# Mutating a helical minibinder against a Panacea domain protein

The starting design was a 70-residue minibinder of three helices, with its first two lying against a helix near the target's C-terminus. The target was an antitoxin SocA-like Panacea domain-containing protein from Pseudomonadota. All structures and effects on binding described here were computed, not measured.

Target sequence: MFTARKVAQMAAVFAKAQGGTINVLKLVKLLYLADREALSRHGFPISFDNVVAMPHGPVLSRTLDLINGFVDGPRGAQWDEWIGDREDHNVTLRRDFSRADLDELSDTDLEVINDVNSQFGKWDQWTLRNYTHDLKEWRDPSGSRVAIPDEEILIALGRDAKEAAALAQEIQTQRDFDRVLSSL

Starting design: MTRGERVEFNFKKALRELKHKYKNGEISADKAIKAFEEIIEIAKKRENEIYKRVRKEVKRAIEAIKKRLK

In silico complex, binder last:
């Protein structure tokens, strides 16, 4: 289920691993790669955010709006508890935390996030961007965000077409639940 | 955690939030019932044990709300 609090905690783990300040392009790529790795391992993402193609690669669409400060109200406040306002090309971890404070993240979620950080965390933002340009699910968009279906990501990760379609349908069902609840 | 366990965990969390919003007066009984009914319709597209349990729990919640309105 997507929540601003959950993606804020994901971002906080990456930001802490960088010493408390992280480049926005790098953060955006690490967050996408975490969801992609969860899809590879488990057949479902961590965030349940919508994935879109942008000129600098795939991104988590609602999470990018939170990073850029375009979300007001309770969701913006949930994000702001963990992550400071974007300043230039960086965001800063607003608070330190223990494992117990990460109540939106399962142990399985954290295992994926930590492994993504081990693999990619020392890469600069341009190396990360170039890596995501080489992913089979990304195509250069013509100026605006273009949706990347979960099915295409799963196929790019090596799942057969029947399995990818079934998994994508399950993921969409959970997004439908989120849409119902968020309309209240 | 398996995919099925993740799905059920996330749904139960969301259902708990909906029940909480109603009990705290954040949403009306009519809005709560409508939201529960939409969740049942989404669950009807599934045949697994997770969605059968979800449907049962939601129907029970709706009946409890309706009983309090009498």
């Amino acid at each position: 289920m997507f929540t601003a609090r959950k993606v804020a905690q994901m971002a906080a783990v990456f930001a802490k691993a960088q010493g408390g300040t992280i480049n926005v392009l790098k953060l955006v790529k690490l967050l996408y790669l975490a969801d992609r790795e969860a899809l590879s391992r488990h057949g479902f993402p961590i965030s349940f955010d919508n994935v879109v193609a942008m000129p600098h690669g795939p991104v988590l669409s609602r999470t990018l709006d939170l990073i850029n400060g375009f979300v007001d109200g309770p969701r913006g406040a949930q994000w702001d508890e963990w992550i400071g306002d974007r300043e230039d090309h960086n965001v800063t971890l607003r608070r330190d935390f223990s494992r117990a404070d990460l109540d939106e993240l399962s142990d399985t979620d954290l295992e994926v996030i930590n492994d993504v950080n081990s693999q990619f965390g020392k890469w600069d933002q341009w190396t990360l961007r170039n890596y995501t340009h080489d992913l089979k699910e990304w195509r250069d968009p013509s100026g605006s965000r273009v949706a990347i279906p979960d099915e295409e990501i799963l196929i790019a990760l090596g799942r057969d077409a029947k399995e990818a379609a079934a998994l994508a349908q399950e993921i969409q069902t959970q997004r439908d639940f989120d849409r119902v609840l968020s309309s209240l | 955690m398996t995919r099925g366990e993740r799905v059920e965990f996330n749904f139960k969390k969301a259902l708990r939030e909906l029940k909480h919003k109603y009990k705290n007066g954040e949403i009306s009984a009519d809005k709560a019932i409508k939201a529960f009914e939409e969740i049942i319709e989404i669950a009807k597209k599934r045949e697994n044990e997770i969605y059968k349990r979800v449907r049962k729990e939601v129907k029970r919640a709706i009946e409890a709300i309706k009983k309090r309105l009498k």

On the binder's first helix, Arg3 lay against target Leu167, Arg6 against target Phe44 and Phe11 against target Phe177, while Asn10 hydrogen bonded to target Gln174. Binder Ile27, in a loop, and Ala35, on the second helix, both met target Leu184. Farther along that helix, Glu38 touched target Val180, and Ile42 covered target Asp176 and Phe177. In the next loop, Arg46 rested on target Gln169 and Thr173, hydrogen bonding to the former's backbone and to the latter.

## Round 1: R6K, L18F and Y51L

The mutations R6K, L18F and Y51L together ranked worse than the starting design, which remained the incumbent. Binder Arg6 had rested on target Phe44, Leu18 had only grazed target Leu181 and Leu184, and Tyr51, on the binder's third helix, had no consistent partner. The variant could not be placed reliably on the target, so the loss could not be traced to any one change.

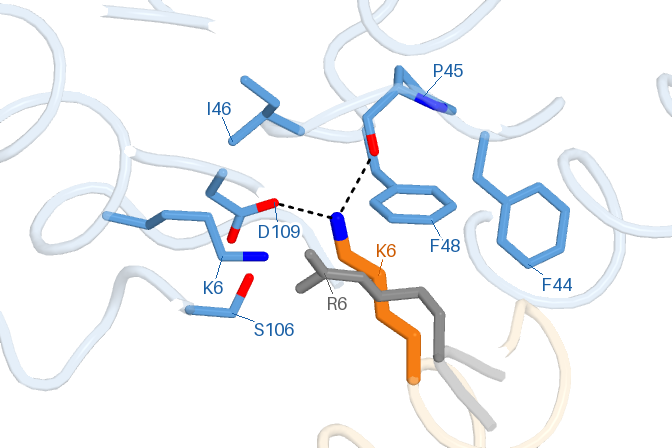
R6K is shown with the old side chain in gray, the new in orange, and target residues including Phe44, Pro45 and Phe48 in blue. Dashes in these pictures mark polar contacts in a single prediction; the text counts only contacts that most of the models share.

## Round 2: V7I, I42K and R46M

Combining V7I, I42K and R46M was predicted to be harmful. Binder Val7 had made no lasting contact, but I42K put a charge where a hydrocarbon side chain had covered target Phe177, and methionine could not reproduce arginine's hydrogen bonds to target Gln169 and Thr173. Burying the lysine was a plausible cost, although no dependable binding arrangement emerged to confirm it.

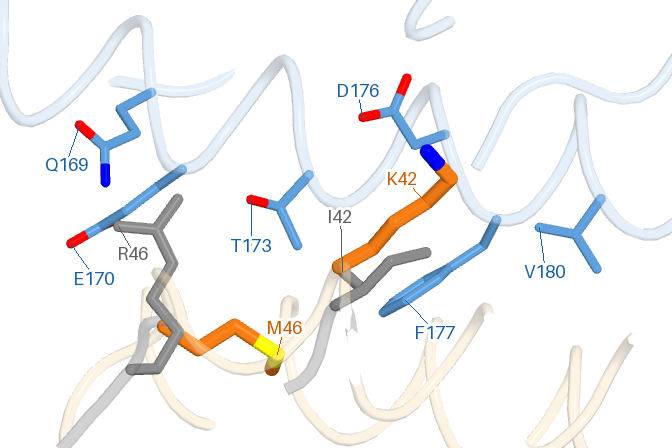
I42K and R46M are shown with target Gln169, Thr173, Asp176 and Phe177.

## Round 3: F11Y and R46K

With F11Y and R46K, computed binding went down. Tyrosine added a hydroxyl to a ring that had met target Phe177, and lysine lacked the branched guanidinium group that arginine had offered target Gln169 and Thr173. Either conservative change might have disturbed the fit, but the variant's placement was too uncertain to tell.

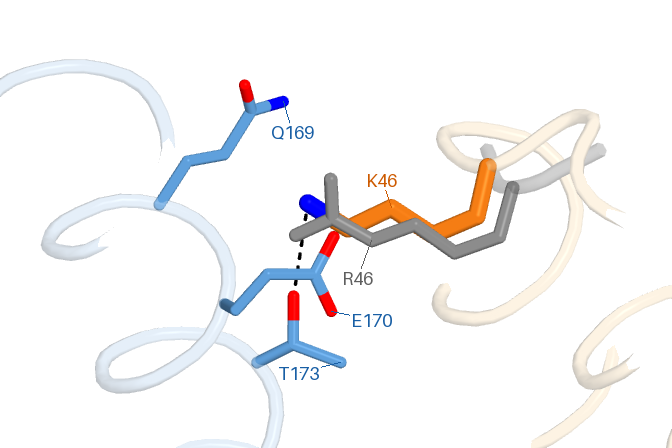
R46K is shown beside target Gln169 and Thr173.

## Round 4: F11W and I42R

The pair F11W and I42R was predicted to destabilize the complex severely. Both original residues had touched target Phe177, and no trustworthy model of the new complex was obtained. A bulkier ring and a long, charged side chain probably made a poor replacement for the nonpolar surface around that phenylalanine.

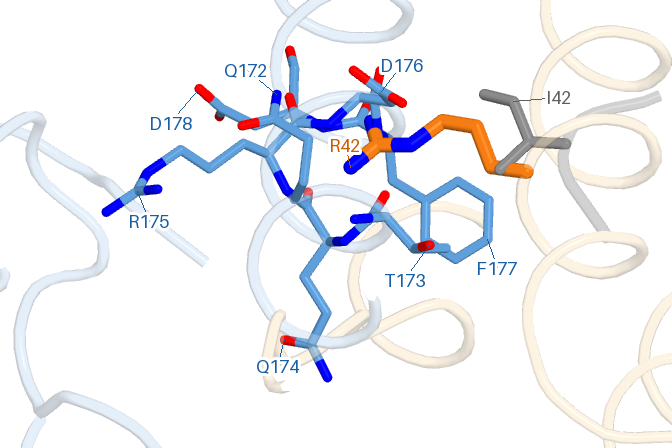
I42R, overlaid on the earlier design's pose, is shown with target residues Gln172 through Asp178.

## Round 5: R3K, N10K and I39V

The modelled interface deteriorated under R3K, N10K and I39V. The lysines replaced the binder's partners for target Leu167 and Gln174, while valine shortened a side chain that had only just reached target Phe177 and Val180. With the binder's position now unresolved, the three effects could not be separated.

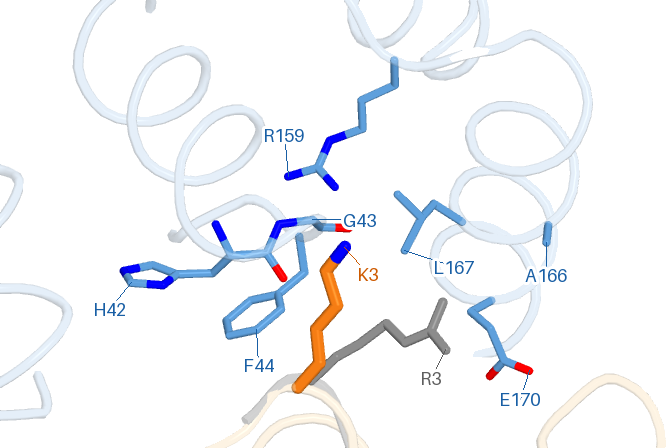
R3K, superimposed on the earlier design's pose, is shown with target Phe44, Leu167 and Glu170.

## Round 6: A35I

The single mutation A35I was predicted to be harmless but brought no gain, and it was not kept. Isoleucine touched target Leu184 just as alanine had. Elsewhere, binder Ile42 gained contact with target Val180 and binder Tyr51 with target Glu170, but the binder lost its Asn10 hydrogen bond to target Gln174 and its Phe11 contact with target Phe177. These shifts may have cancelled out.

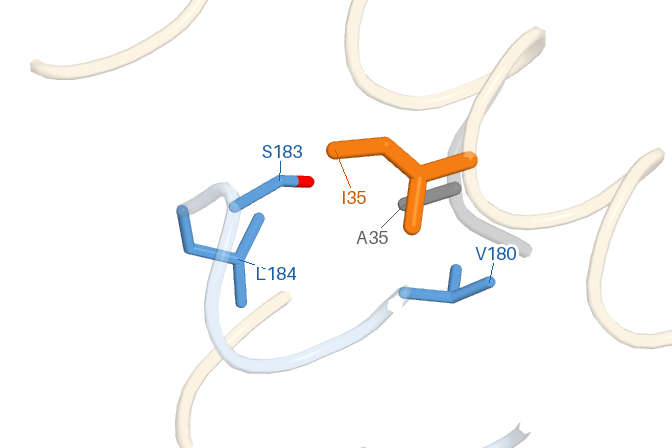
A35I is shown with target Val180, Ser183 and Leu184.

## Round 7: E38P and I39V

A variant carrying E38P and I39V ranked worse than the incumbent. Binder Glu38 had leaned on target Val180, with Ile39 at the fringe of the same patch. Proline lacks the backbone hydrogen that a helix needs, so it may have distorted the second helix. The valine could also have contributed, and the prediction settled on no clear complex.

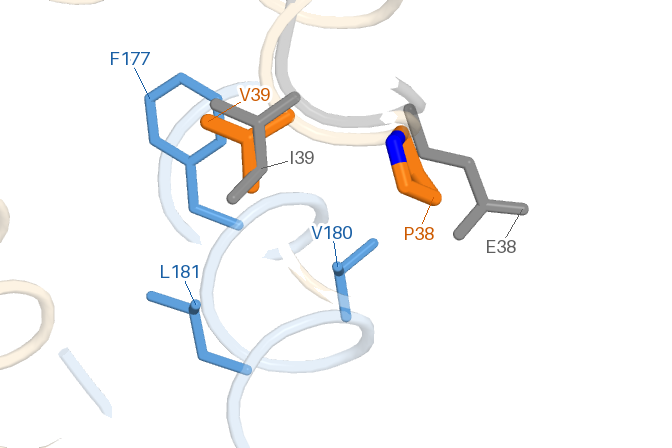
E38P and I39V are shown with target Phe177, Val180 and Leu181.

## Round 8: F11H, L18H and I42T

Computed binding fell sharply with F11H, L18H and I42T. All three put more polar side chains opposite a nonpolar stretch of the target, where the binder's Phe11 and Ile42 had met target Phe177 and its Leu18 had skirted target Leu181 and Leu184. Lost hydrophobic burial was a likely cause, though the new contacts could not be established.

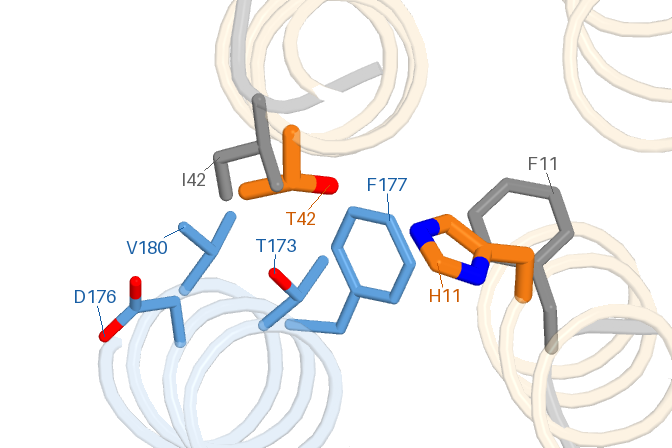
I42T and F11H, overlaid on the earlier design's pose, are shown with target Thr173, Asp176, Phe177 and Val180.

## Round 9: N10R

On its own, N10R was predicted to be helpful, and the variant became the incumbent. Asparagine had hydrogen bonded to target Gln174, whereas the longer arginine lay along that residue and reached target Phe48. Binder Ile39 also closed onto target Val180. The benefit probably came from arginine's reach and its flat guanidinium group, which sits well against aromatic rings. Lysine, tried here alongside other mutations in round 5, lacks that flat surface.

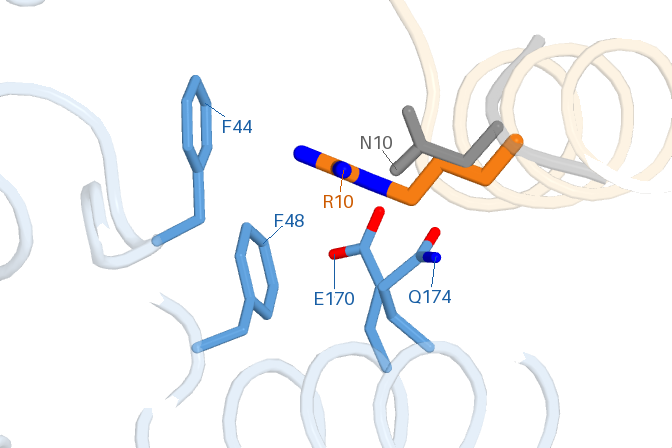
N10R is shown with target Phe44, Phe48, Glu170 and Gln174, with the old binder overlaid on the new pose.

## Round 10: F11V, E17G and R46E

Adding F11V, E17G and R46E was predicted to be very harmful. In the incumbent, binder Glu17 had only brushed target Leu181, as binder Arg46 had target Gln169 and Thr173, so lost contacts explained little. Glycine and valine may have weakened the first helix, and binder Glu46 may have been repelled by target Glu170. There was no reliable structure of the complex to test either idea.

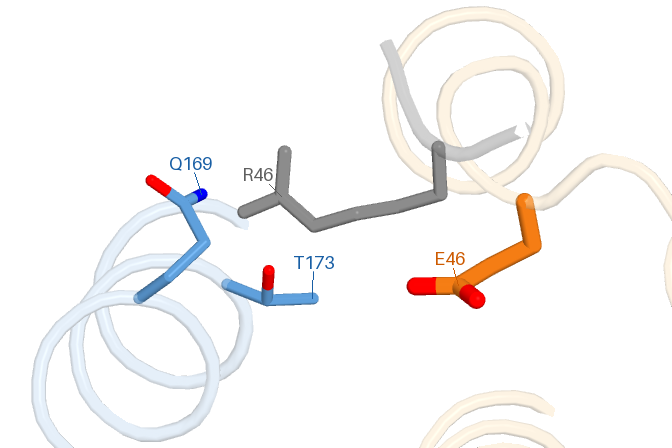
R46E is shown next to target Gln169 and Thr173.

## Round 11: A14L and L69A

Together, A14L and L69A left computed binding essentially unchanged, and the incumbent stayed. On the first helix, Ala14 had touched target Phe177, and leucine extended that contact to target Leu181. Binder position 69, on the third helix, had no regular partner in either form. The added burial was perhaps offset as binder Arg10 drew away from target Gln174, and binder Ile39 from target Val180.

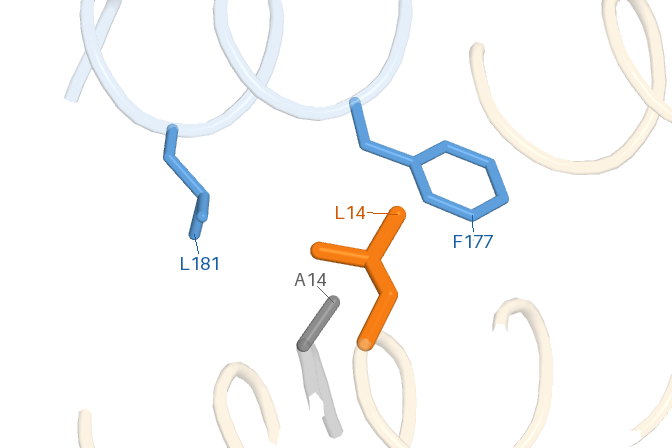
A14L is shown with target Phe177 and Leu181.

## Round 12: R3H and R6I

The modelled interface improved with R3H and R6I, and both were carried forward. Binder Arg3 had hovered near target Ala166, Gln169 and Glu170, whereas the compact histidine settled against target Phe44 and Glu170. Binder Arg6 had formed a salt bridge with target Glu170, and isoleucine found no consistent contact in its place.

Target Glu170 instead took a salt bridge from binder Arg46 and a hydrogen bond from binder Tyr51. Binder Leu18 also gained contact with target Leu184, although binder Arg10 lost its packing against target Gln174. The gain may have reflected this wider rearrangement as much as either new side chain.

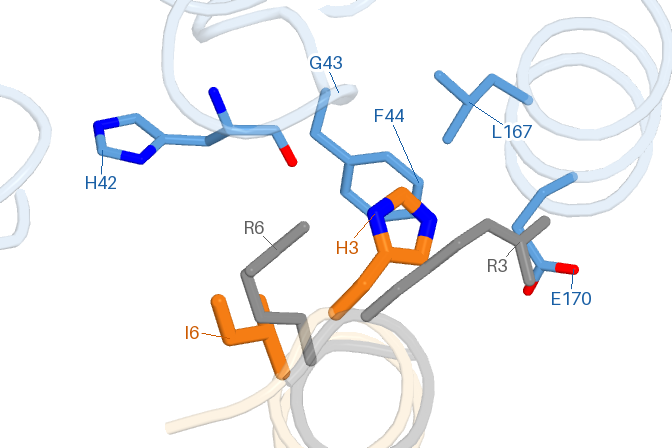
R3H and R6I are shown with target His42, Phe44, Leu167 and Glu170, with the old binder superimposed on the new pose.

## Round 13: A14L and R46M

Pairing A14L with R46M was predicted to stabilize the complex, giving a new incumbent. Binder Ala14 had scarcely reached target Leu181, but leucine bridged target Phe177 and Leu181. Binder Met46 gave up arginine's hydrogen bonds and salt bridge and lay across target Gln169, Glu170 and Thr173. Meanwhile, binder His3 gained a hydrogen bond to target Glu170, and binder Glu17 and Lys21 closed onto target Leu181.

Broader packing apparently outweighed the lost polar bonds. Both mutations had appeared in discarded variants, which suggested that their companions or the surrounding sequence mattered.

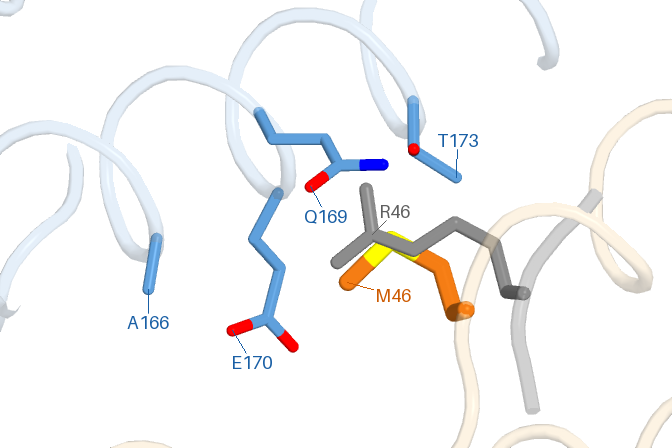
R46M is shown with target Ala166, Gln169, Glu170 and Thr173.

## Round 14: K12E, A61S and K66R

The variant with K12E, A61S and K66R ranked better and replaced the incumbent. None of these binder positions, one on the first helix and two on the third, held a steady contact before or after. Binder Ala43 gained contact with target Phe177, while binder Leu18 lost one with target Leu181. The effect was presumably indirect, and the contacts did not explain it.

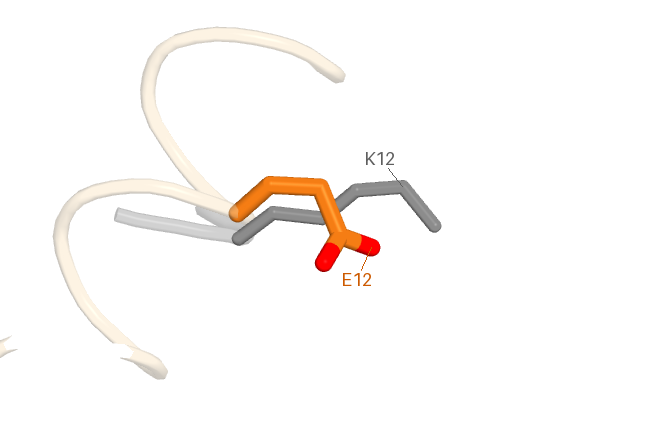
K12E is shown with no target residue near enough to be drawn.

## Round 15: E38I and N48R

With E38I and N48R, the modelled interface deteriorated greatly, and neither was kept. Binder Glu38 had lain against target Val180, while Asn48, in a binder loop, had only grazed target Glu170. Isoleucine might seem a natural partner for valine, but its branching could have crowded the site, or the arginine could have upset the loop. The variant had no well-defined placement, so the cause remained open.

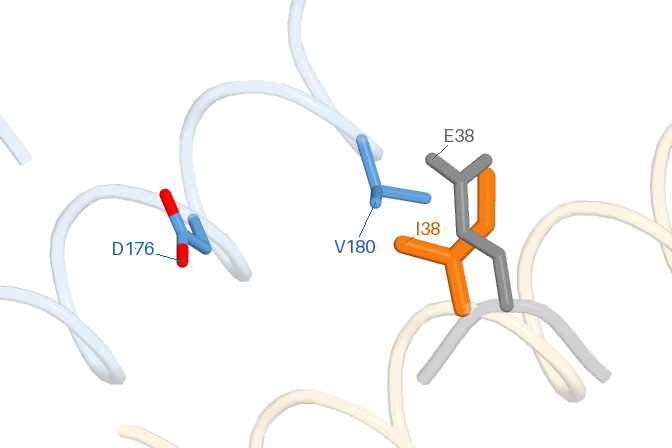
E38I, overlaid on the earlier design's pose, is shown with target Asp176 and Val180.

## The final design

The best design was the incumbent from round 14, carrying R3H, R6I, N10R, K12E, A14L, R46M, A61S and K66R. It ranked far better than the start, and its interface was predicted with confidence.

Final design: MTHGEIVEFRFEKLLRELKHKYKNGEISADKAIKAFEEIIEIAKKMENEIYKRVRKEVKRSIEAIRKRLK

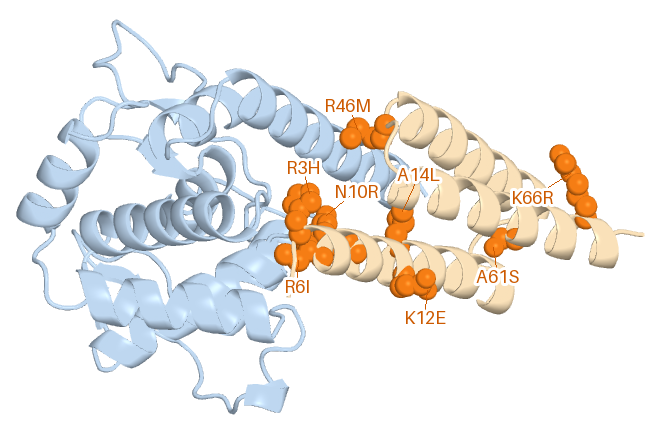
The final complex is shown with the target in pale blue, the binder in pale orange and the side chains that differ from the start as orange spheres.

## What this target wants from a binder

The predictions favored nonpolar cover for target Phe177, Val180, Leu181 and Leu184. Binder Leu14, Ile39, Ile42, Ala43 and Tyr51 surrounded the phenylalanine, binder Leu18, Ile27 and Ala35 met target Leu184, and binder Glu38 stayed against target Val180.

Beside this patch, they favored side chains able both to pack and to hydrogen bond. Binder His3 bonded to target Glu170 and the backbone of target His42, and joined binder Ile6 and Val7 around target Phe44. Binder Arg10 lay on target Phe48, bonded to target Gln174 and formed a salt bridge with target Asp178. Binder Tyr51 bonded to target Glu170 and Gln174. At binder position 46, a flexible, uncharged methionine sufficed to cover target Gln169, Glu170 and Thr173.

The predictions disfavored variants with charged or polar residues at binder position 42, replacements for binder Phe11 or Glu38, valine at binder position 39, or proline or glycine introduced into the contacting helices. Each of these was tried only alongside other mutations, so they are cautions rather than isolated effects.